Mutating a nanobody against mitochondrial rRNA methyltransferase 2

Target, mitochondrial rRNA methyltransferase 2 from Agaricomycetes: MPLCPSFPLRAPKSPSSSSWLSRQSRDPYVKQRLMYRSRSAFKLLELDAKYGGFLGKRDVRAVVDLGAAPGGWSQVSAGKLGLPNEPEEDAVADEGSGSALPHSQPKRTGRGKDRLVVAVDLLRMNPIPGVKILQGDMLAPQTSVRIKNLLTRPGNPEGKADVVLSDMAANMTGNRIADSENSLDICRAVFAFTKDHLRSAESVGRRRGGVLVLKHFAHPLMTEFRKEYLDPSFADVAYVKPDSSRSESNEGYWVCMGWKGLNPKPEHSES

Starting binder, a nanobody (VHH) of 113 residues: DVQLVESGGGLVQPGGSLRLSCAASESISSSSAMAWYRQGPGEQRELVAVISSVGLTRYADSVKGRFTISRDNAKNMVYLLMSNLRPEDTAVYYCNRLNGGPWGQGTQVTVSS

Predicted starting complex, target first:
């Protein structure tokens, strides 16, 4: 099902003669058209636009994309972070222009932290320029350690993510009860990951810093999950059904902003 | 001390179906992703399907729409329902944790007219 009849790209390209895979990400056509691997990429673009451009904030340096395959949300995130990082860091070292070493290009008027997108999925993914890809069960402790190790860099010694993304959903079986329980289990696992890895608003120095985007399917148990876990943990939690979602789908998203940190001690917690 | 026992293989005609089972020892944590792999004659072992601890599934392109992986965590069982089988599906099928080892003996699936 050819989705997009790209205007005039047809015949000139012989598939066998365009074997330079490493330049594909820099192909003017790819850059100009920005072909995402998944239509879900447009959902993330919409969410970002609606909620203040949370991916494009200057203090956002690290994004984790859980359940990323085939990679659409990672592509969006990399673009918003301006990745690949000036490939000139590596290219400058390659060029051996020693002036780069004493050269101070400190003019990233931000905090000077390296920018990074970490994409994690059960399946192997084709490389995405500027994205670190892990194959693993994002719900396993050893994968969590691997993610933290990648996030731990100069400028991010705590190994925290500024944005955690999850477009994961249980396969719908038609059994409403089982499907709801599976969806809830995914949300619980993502929230547990968030508790360990998401940078708090206090640490960022911005009230809405520390963002979780969490896919779910509508169900009363999900409403209870939100009220019990998300609402107390974030400054703002918004339900969104993106315009790019199919209208008959029960899917929705919570955009949770302003992570309060582990156990934001409700001093006298009503109990 | 983890044991994985595959069963359910056999000889089947093209277009046929089989259901493979994997019995895991109780020491296999329900928090692990489980996978089916296969190895055809003279080929390297390849991932066929994977299921996370919470039921997320992924499939190799060669089997999408024809194979279904499932699990029953209470029984420590993983299943692979194979439909519309083709001769190229002929292989020894193994289950394991994703990126795990050691391997069991596997179960032979032969698709032949």
């Amino acid at each position: 099902m050819p989705l997009c009849p790209s205007f005039p790209l047809r015949a000139p390209k012989s598939p066998s003669s365009s074997s330079w895979l490493s330049r594909q990400s820099r192909d003017p056509y790819v850059k100009q058209r920005l072909m995402y691997r998944s239509r879900s990429a447009f959902k993330l673009l919409e969410l970002d636009a609606k909620y203040g451009g949370f991916l494009g904030k200057r203090d956002v340096r690290a994004v984790v994309d859980l359940g990323a395959a085939p990679g659409g949300w990672s592509q969006v995130s990399a673009g918003k972070l301006g990745l690949p990082n000036e490939p000139e860091e590596d290219a400058v070292a390659d060029e051996g222009s020693g002036s780069a070493l004493p050269h101070s290009q400190p003019k990233r008027t931000g905090r000077g932290k390296d920018r990074l997108v970490v994409a994690v999925d059960l399946l192997r993914m084709n490389p995405i320029p500027g994205v670190k890809i892990l194959q693993g069960d994002m719900l396993a402790p050893q994968t969590s350690v691997r993610i933290k190790n990648l996030l731990t860099r100069p400028g991010n010694p705590e190994g925290k993510a500024d944005v955690v993304l999850s477009d994961m959903a249980a396969n719908m079986t038609g059994n409403r009860i089982a499907d709801s329980e599976n969806s809830l289990d995914i949300c619980r696992a993502v929230f547990a990951f968030t508790k360990d890895h998401l940078r708090s608003a206090e640490s960022v120095g911005r009230r809405r810093g520390g963002v979780l985007v969490l896919k779910h399917f509508a169900h009363p148990l999900m409403t209870e999950f939100r009220k019990e876990y998300l609402d107390p943990s974030f400054a703002d939690v918004a339900y969104v059904k993106p315009d790019s979602s199919r209208s008959e789908s029960n899917e929705g998203y919570w955009v949770c902003m302003g992570w309060k940190g582990l156990n934001p001690k409700p001093e006298h917690s009503e109990s | 001390d983890v044991q994985l026992v595959e069963s359910g293989g056999g000889l089947v005609q093209p277009g046929g179906s089989l259901r493979l089972s994997c019995a895991a020892s109780e020491s296999i944590s329900s928090s692990s992703a489980m996978a089916w792999y296969r190895q055809g004659p003279g080929e390297q072992r390849e991932l066929v399907a994977v299921i996370s601890s919470v039921g997320l599934t992924r499939y190799a392109d060669s089997v999408k729409g024809r194979f279904t992986i499932s699990r029953d965590n209470a029984k420590n069982m993983v299943y692979l329902l194979m439909s519309n089988l083709r001769p190229e599906d002929t292989a020894v099928y193994y289950c394991n944790r994703l990126n795990g080892g050691p391997w069991g003996q596997g179960t032979q699936v032969t698709v032949s007219s």

The site on the target combines loop residues, including Leu122, Leu123, Asp137, Leu139 and Met168, with Asp121 on a strand and a helical stretch carrying Asn182 and Ile186. The starting binder meets it mainly through CDR2, with help from CDR1 and CDR3. Numbering runs sequentially along each chain and follows no antibody scheme. All structures here are computed models, and all outcomes are predictions drawn from them, not measurements. Each design is built on and compared with the current lead, the best design so far, which at first is the starting binder.

Which word fits the binding of the S31K+A33H design, stronger or weaker?

Prediction: Weaker. In the lead's CDR1, Ser31 grazes the target's Asp137 and Ala33 rests against it. With both enlarged, the binder has no reliable modelled placement. Lysine might seem a good partner for aspartate, but there may be too little room for this pair of side chains. Neither mutation is kept.

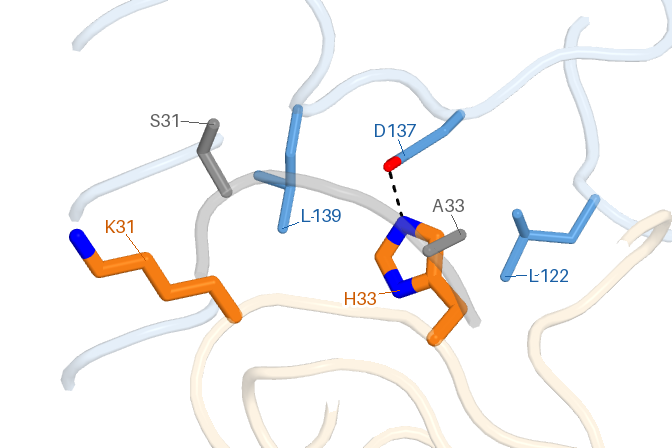
S31K+A33H beside target Leu122, Asp137 and Leu139, with old side chains gray, new ones orange and target residues blue. Each close-up shows one of several predicted models, with close polar atoms joined by dashes; the text follows the consensus of the predictions, so the two can differ.

Does the R58I design gain or lose affinity for the target?

Prediction: It loses a great deal of affinity. The binder's Arg58, in CDR2, forms a salt bridge with target Asp121 and lies against Leu122 and Leu123. Isoleucine offers a hydrophobic surface without the charge or reach, and no dependable complex emerges. This suggests that the salt bridge anchors the binder, and Arg58 stays.

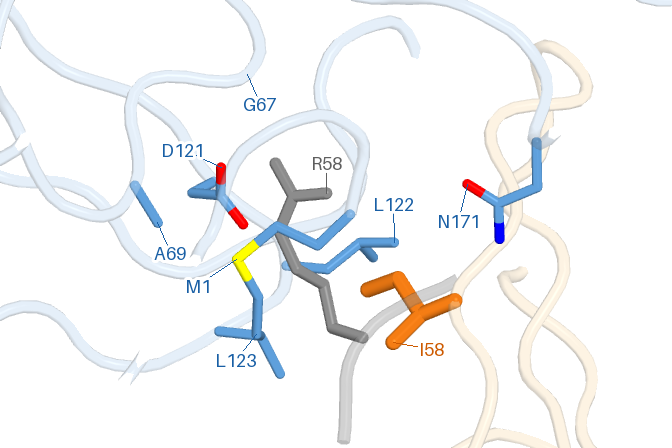
R58I with target Gly67, Ala69, Asp121, Leu122 and Leu123.

Is the V54G+L98F design a worse binder than the current lead?

Prediction: Yes, it binds worse. In the lead, Val54 of CDR2 contacts target Leu139, while Leu98 of CDR3 contacts target Leu122 and Gly136. Glycine removes a hydrophobic side chain and phenylalanine adds bulk. The new design's position is uncertain, so neither mutation can be singled out, and both are dropped.

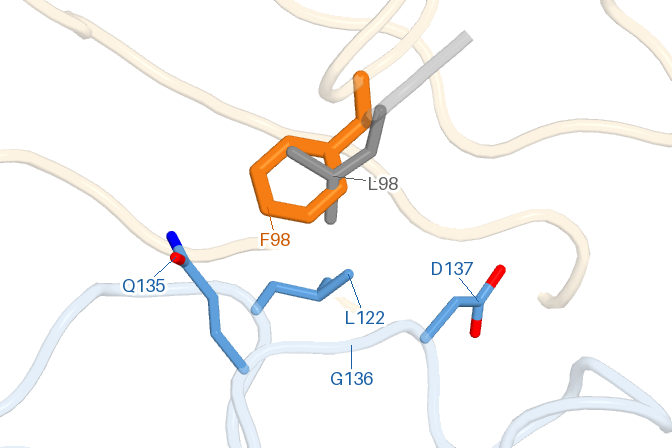
L98F with target Leu122, Gln135, Gly136 and Asp137.

What does Y59G+L98I do to complex formation?

Prediction: Complex formation is disfavoured. The binder's Tyr59, in CDR2, only brushes target Leu123, and glycine makes no lasting contact there. The binder's Ile98 also fails to hold leucine's contacts with target Leu122 and Gly136. Branching nearer the backbone may fit poorly, or glycine may loosen CDR2. The lead is unchanged.

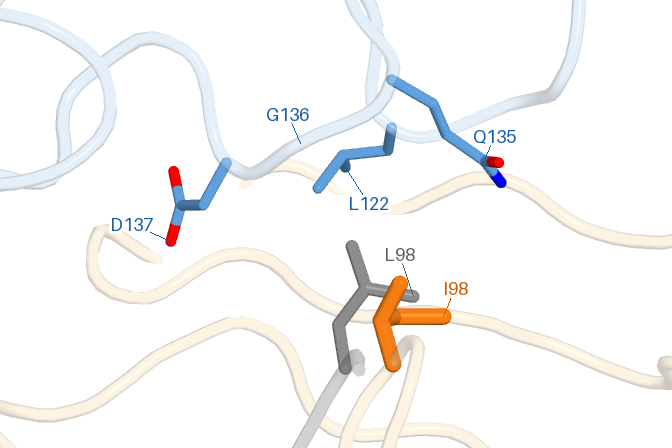
L98I with target Leu122, Gln135, Gly136 and Asp137.

How does the design with A33H alone bind, compared with the current lead?

Prediction: It binds far more weakly. The binder's Ala33 sets just a methyl group against target Asp137, and with a histidine ring there the binder finds no convincing placement. Crowding is a plausible cause, so alanine stays.

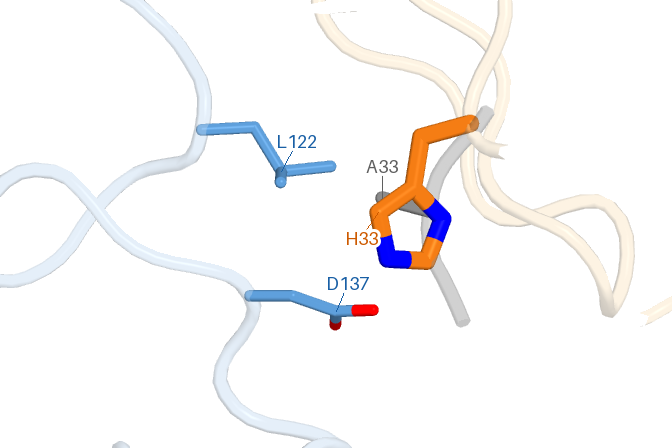
A33H with target Leu122 and Asp137.

Is binding stronger or weaker after V54T+R58Y?

Prediction: Much weaker. Threonine puts a hydroxyl where the binder's Val54 meets the target's hydrophobic Leu139, and tyrosine removes the charge that pairs with target Asp121. Either could be costly, but the modelled complex is too uncertain to show new contacts. Both mutations are discarded.

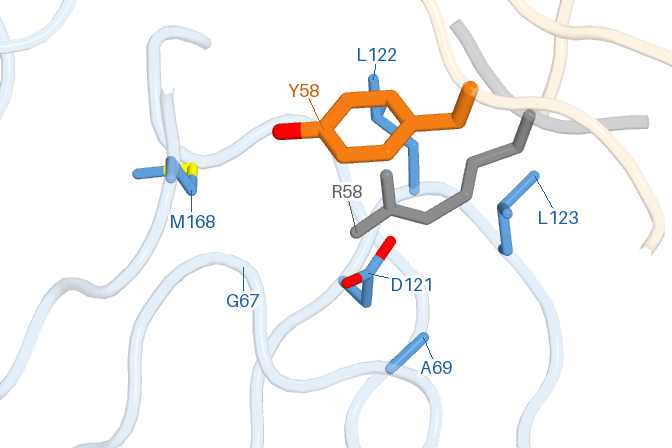
R58Y with target Asp121, Leu122, Leu123 and Met168.

Does the binder gain or lose affinity with R58Y on its own?

Prediction: It loses affinity sharply. No trustworthy placement appears even with the binder's Val54 intact, so R58Y is enough for a large loss. An aromatic ring could in principle cover target Leu122 and Leu123, but like isoleucine it cannot form a salt bridge with Asp121. The lead keeps arginine.

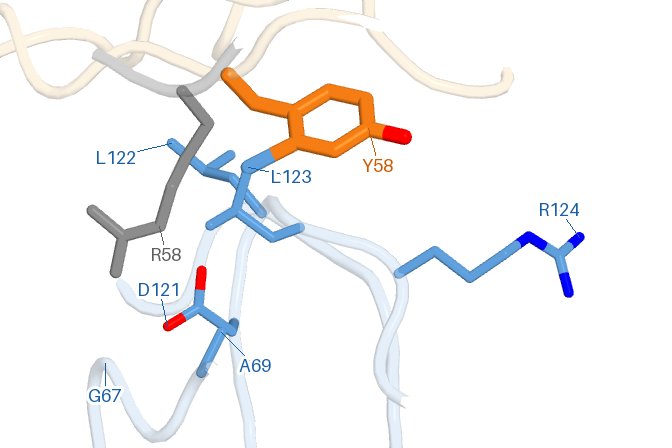
R58Y with target Asp121, Leu122, Leu123 and Arg124.

Does the S52N+Y59H design bind worse than the current lead?

Prediction: No, it binds better. In CDR2, Asn52 keeps serine's contact with target Leu122 and also reaches target Asp137, forming a hydrogen bond. The binder's His59 only skims target Leu123, as tyrosine did. An amide suits a carboxylate partner, so the new bond is the likelier explanation, though the mutations are not tested apart. Both enter the lead.

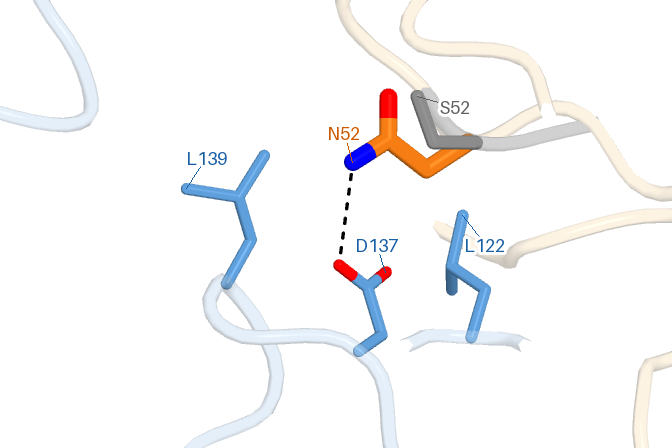
S52N with target Leu122, Asp137 and Leu139.

What effect does G55H have on complex formation?

Prediction: Complex formation is favoured. The binder's Gly55, in CDR2, has no consistent target contact, whereas histidine lightly touches Asn182 on the target's helix. A polar side chain may suit that neighbour, although so faint a contact hardly explains the gain. His55 is carried forward.

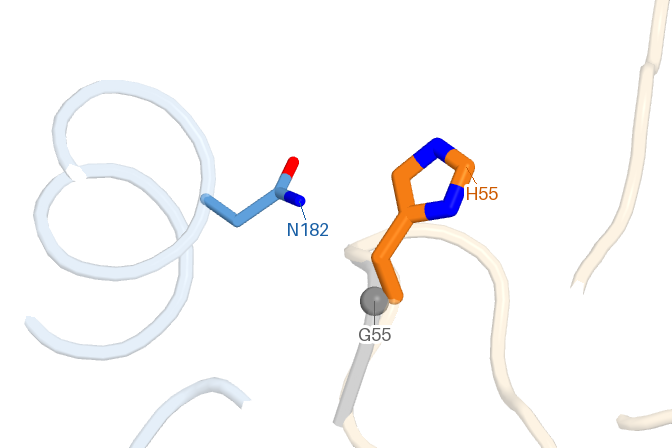
G55H with target Asn182.

How does binding by the H55K+L56F design compare with the current lead's?

Prediction: It binds more tightly. The binder's Lys55 grazes target Asn182 much as histidine did. Next to it in CDR2, Leu56 contacts target Leu122 and Ile186 in the lead, and Phe56 keeps both while adding Met168. The larger ring probably fills this hydrophobic patch better, but its share of the gain is not isolated. This design becomes the lead.

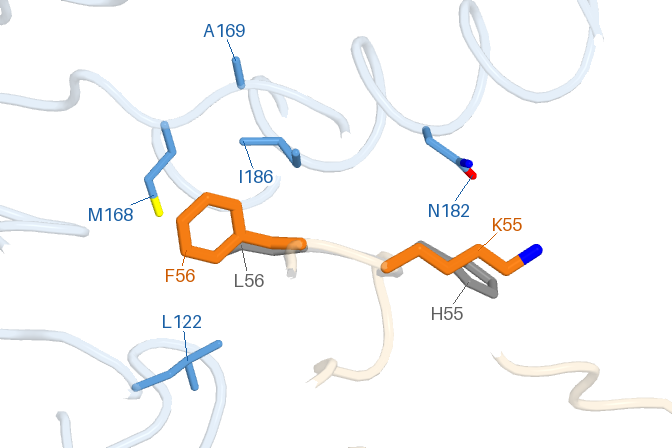
H55K+L56F with target Leu122, Met168, Ala169, Asn182 and Ile186.

Which describes binding after K55I, stronger or weaker?

Prediction: Much weaker. Isoleucine makes fuller contact with target Asn182 than lysine does, yet the binder's Ala33 loses target Asp137 and its Leu47 loses target Leu123. A branched hydrophobic group against a polar amide may shift the whole binder, so more local contact need not help. Lys55 stays.

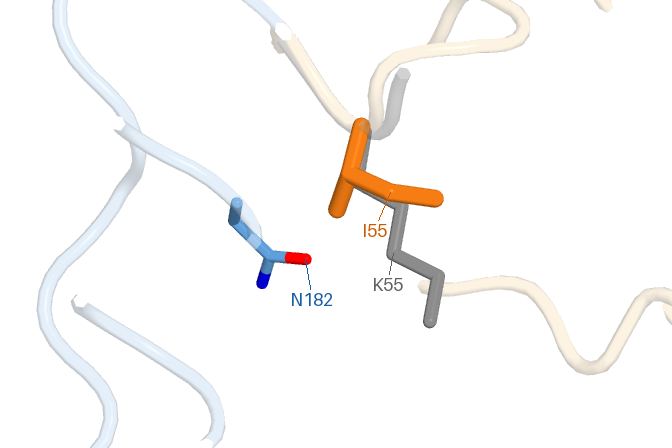
K55I with target Asn182.

Does the S31T+L98F design gain or lose affinity?

Prediction: Neither; affinity is about the same. The binder's Phe98 retains leucine's contacts with target Leu122 and Gly136 and adds Gln135. Meanwhile its Thr31 gives up serine's light touch on target Asp137, and its Leu47 parts from target Leu123. The gains and losses may cancel, and the lead stays as it is.

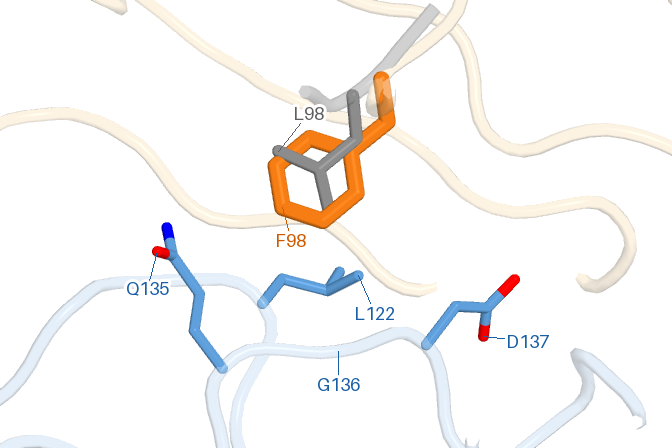
L98F with target Leu122, Gln135, Gly136 and Asp137.

Is the F56Y+R58Y design a worse binder than the current lead?

Prediction: Yes, it binds far worse. In this lead, Arg58 hydrogen-bonds to the backbone of target Gly67 and Ala69 as well as pairing with Asp121, a network tyrosine cannot reproduce. F56Y also adds a hydroxyl to the ring that meets target Leu122, Met168 and Ile186. The design cannot be placed reliably. Given the earlier R58Y result, losing arginine could account for the drop, leaving the effect of F56Y unknown. Neither is kept.

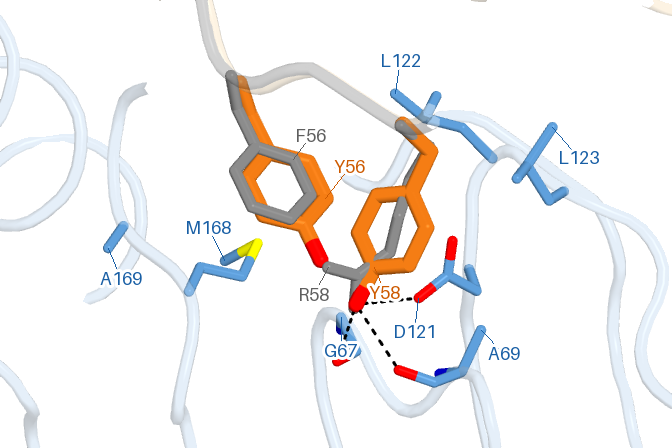
F56Y+R58Y with target Gly67, Ala69, Asp121, Leu122 and Met168.

How does T57A affect complex formation?

Prediction: Complex formation is favoured. At this CDR2 position, threonine and alanine alike only brush target Asn171. Elsewhere the binder's Leu47 loses contact with target Leu123, and its Arg58 with target Leu122, so the contacts do not explain the gain. Perhaps a smaller residue lets the loop settle more easily. Ala57 joins the lead.

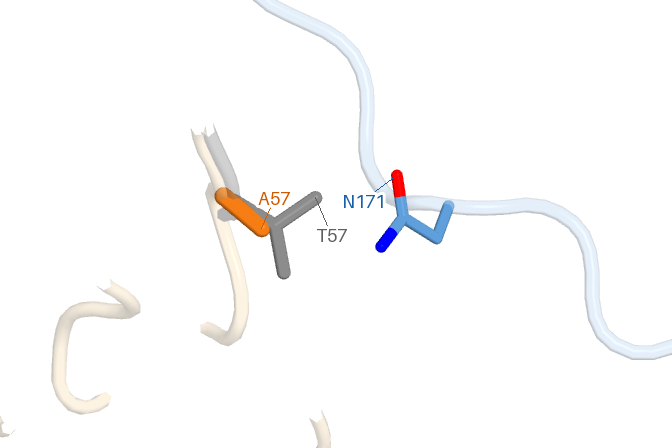
T57A with target Asn171.

How does the K55P design bind relative to the current lead?

Prediction: It binds more weakly. In this lead, Lys55 hydrogen-bonds to target Asn182, which proline merely grazes. The binder's Arg58 regains target Leu122, but its Phe56 loses target Gly67. Proline cannot donate a hydrogen bond and restricts the backbone, and either property could contribute. Lysine is retained.

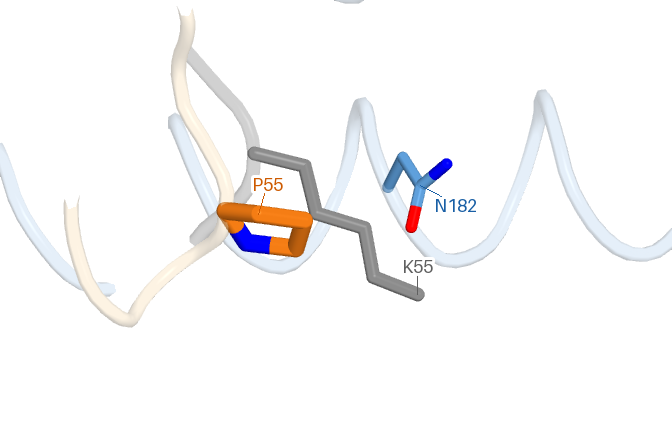
K55P with target Asn182.

The best design overall carries S52N+G55K+L56F+T57A+Y59H. It is predicted to bind far better than the starting binder, and its interface is modelled with confidence.

Final sequence: DVQLVESGGGLVQPGGSLRLSCAASESISSSSAMAWYRQGPGEQRELVAVINSVKFARHADSVKGRFTISRDNAKNMVYLLMSNLRPEDTAVYYCNRLNGGPWGQGTQVTVSS

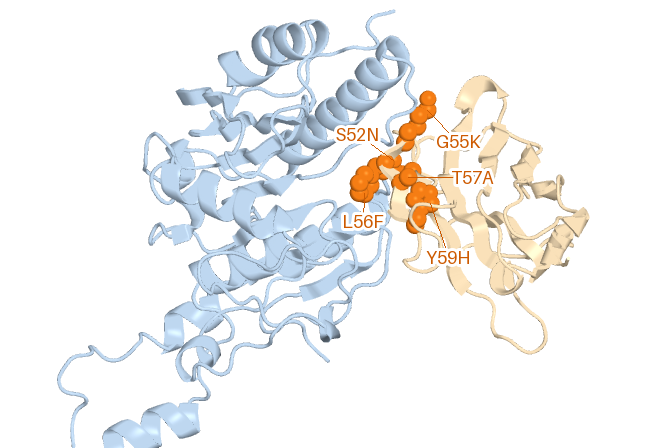
The whole final complex, with the target pale blue, the binder pale orange and side chains that differ from the start as orange spheres.

Against this target, the predictions favour an interface carried by CDR2. They favour arginine at binder position 58, pairing with target Asp121 and hydrogen-bonding to the backbone of Gly67 and Ala69. Hydrophobic binder residues Val50, Phe56 and Leu98 gather around target Leu122, with Phe56 also reaching Gly67 and Met168, while the binder's Val54 lies against target Leu139, Asp185, Ile186 and Ala189. Hydrogen-bond donors appear to suit binder positions 52 and 55, where asparagine meets target Asp137 and lysine meets target Asn182. Small alanine is preferred at binder positions 33 and 57.

The predictions argue most strongly against replacing the binder's Arg58 with an uncharged residue, enlarging its Ala33 to histidine or putting isoleucine at position 55. Proline at 55 is also disfavoured, as are V54G+L98F and Y59G+L98I, though the individual mutations in those pairs are not tested alone.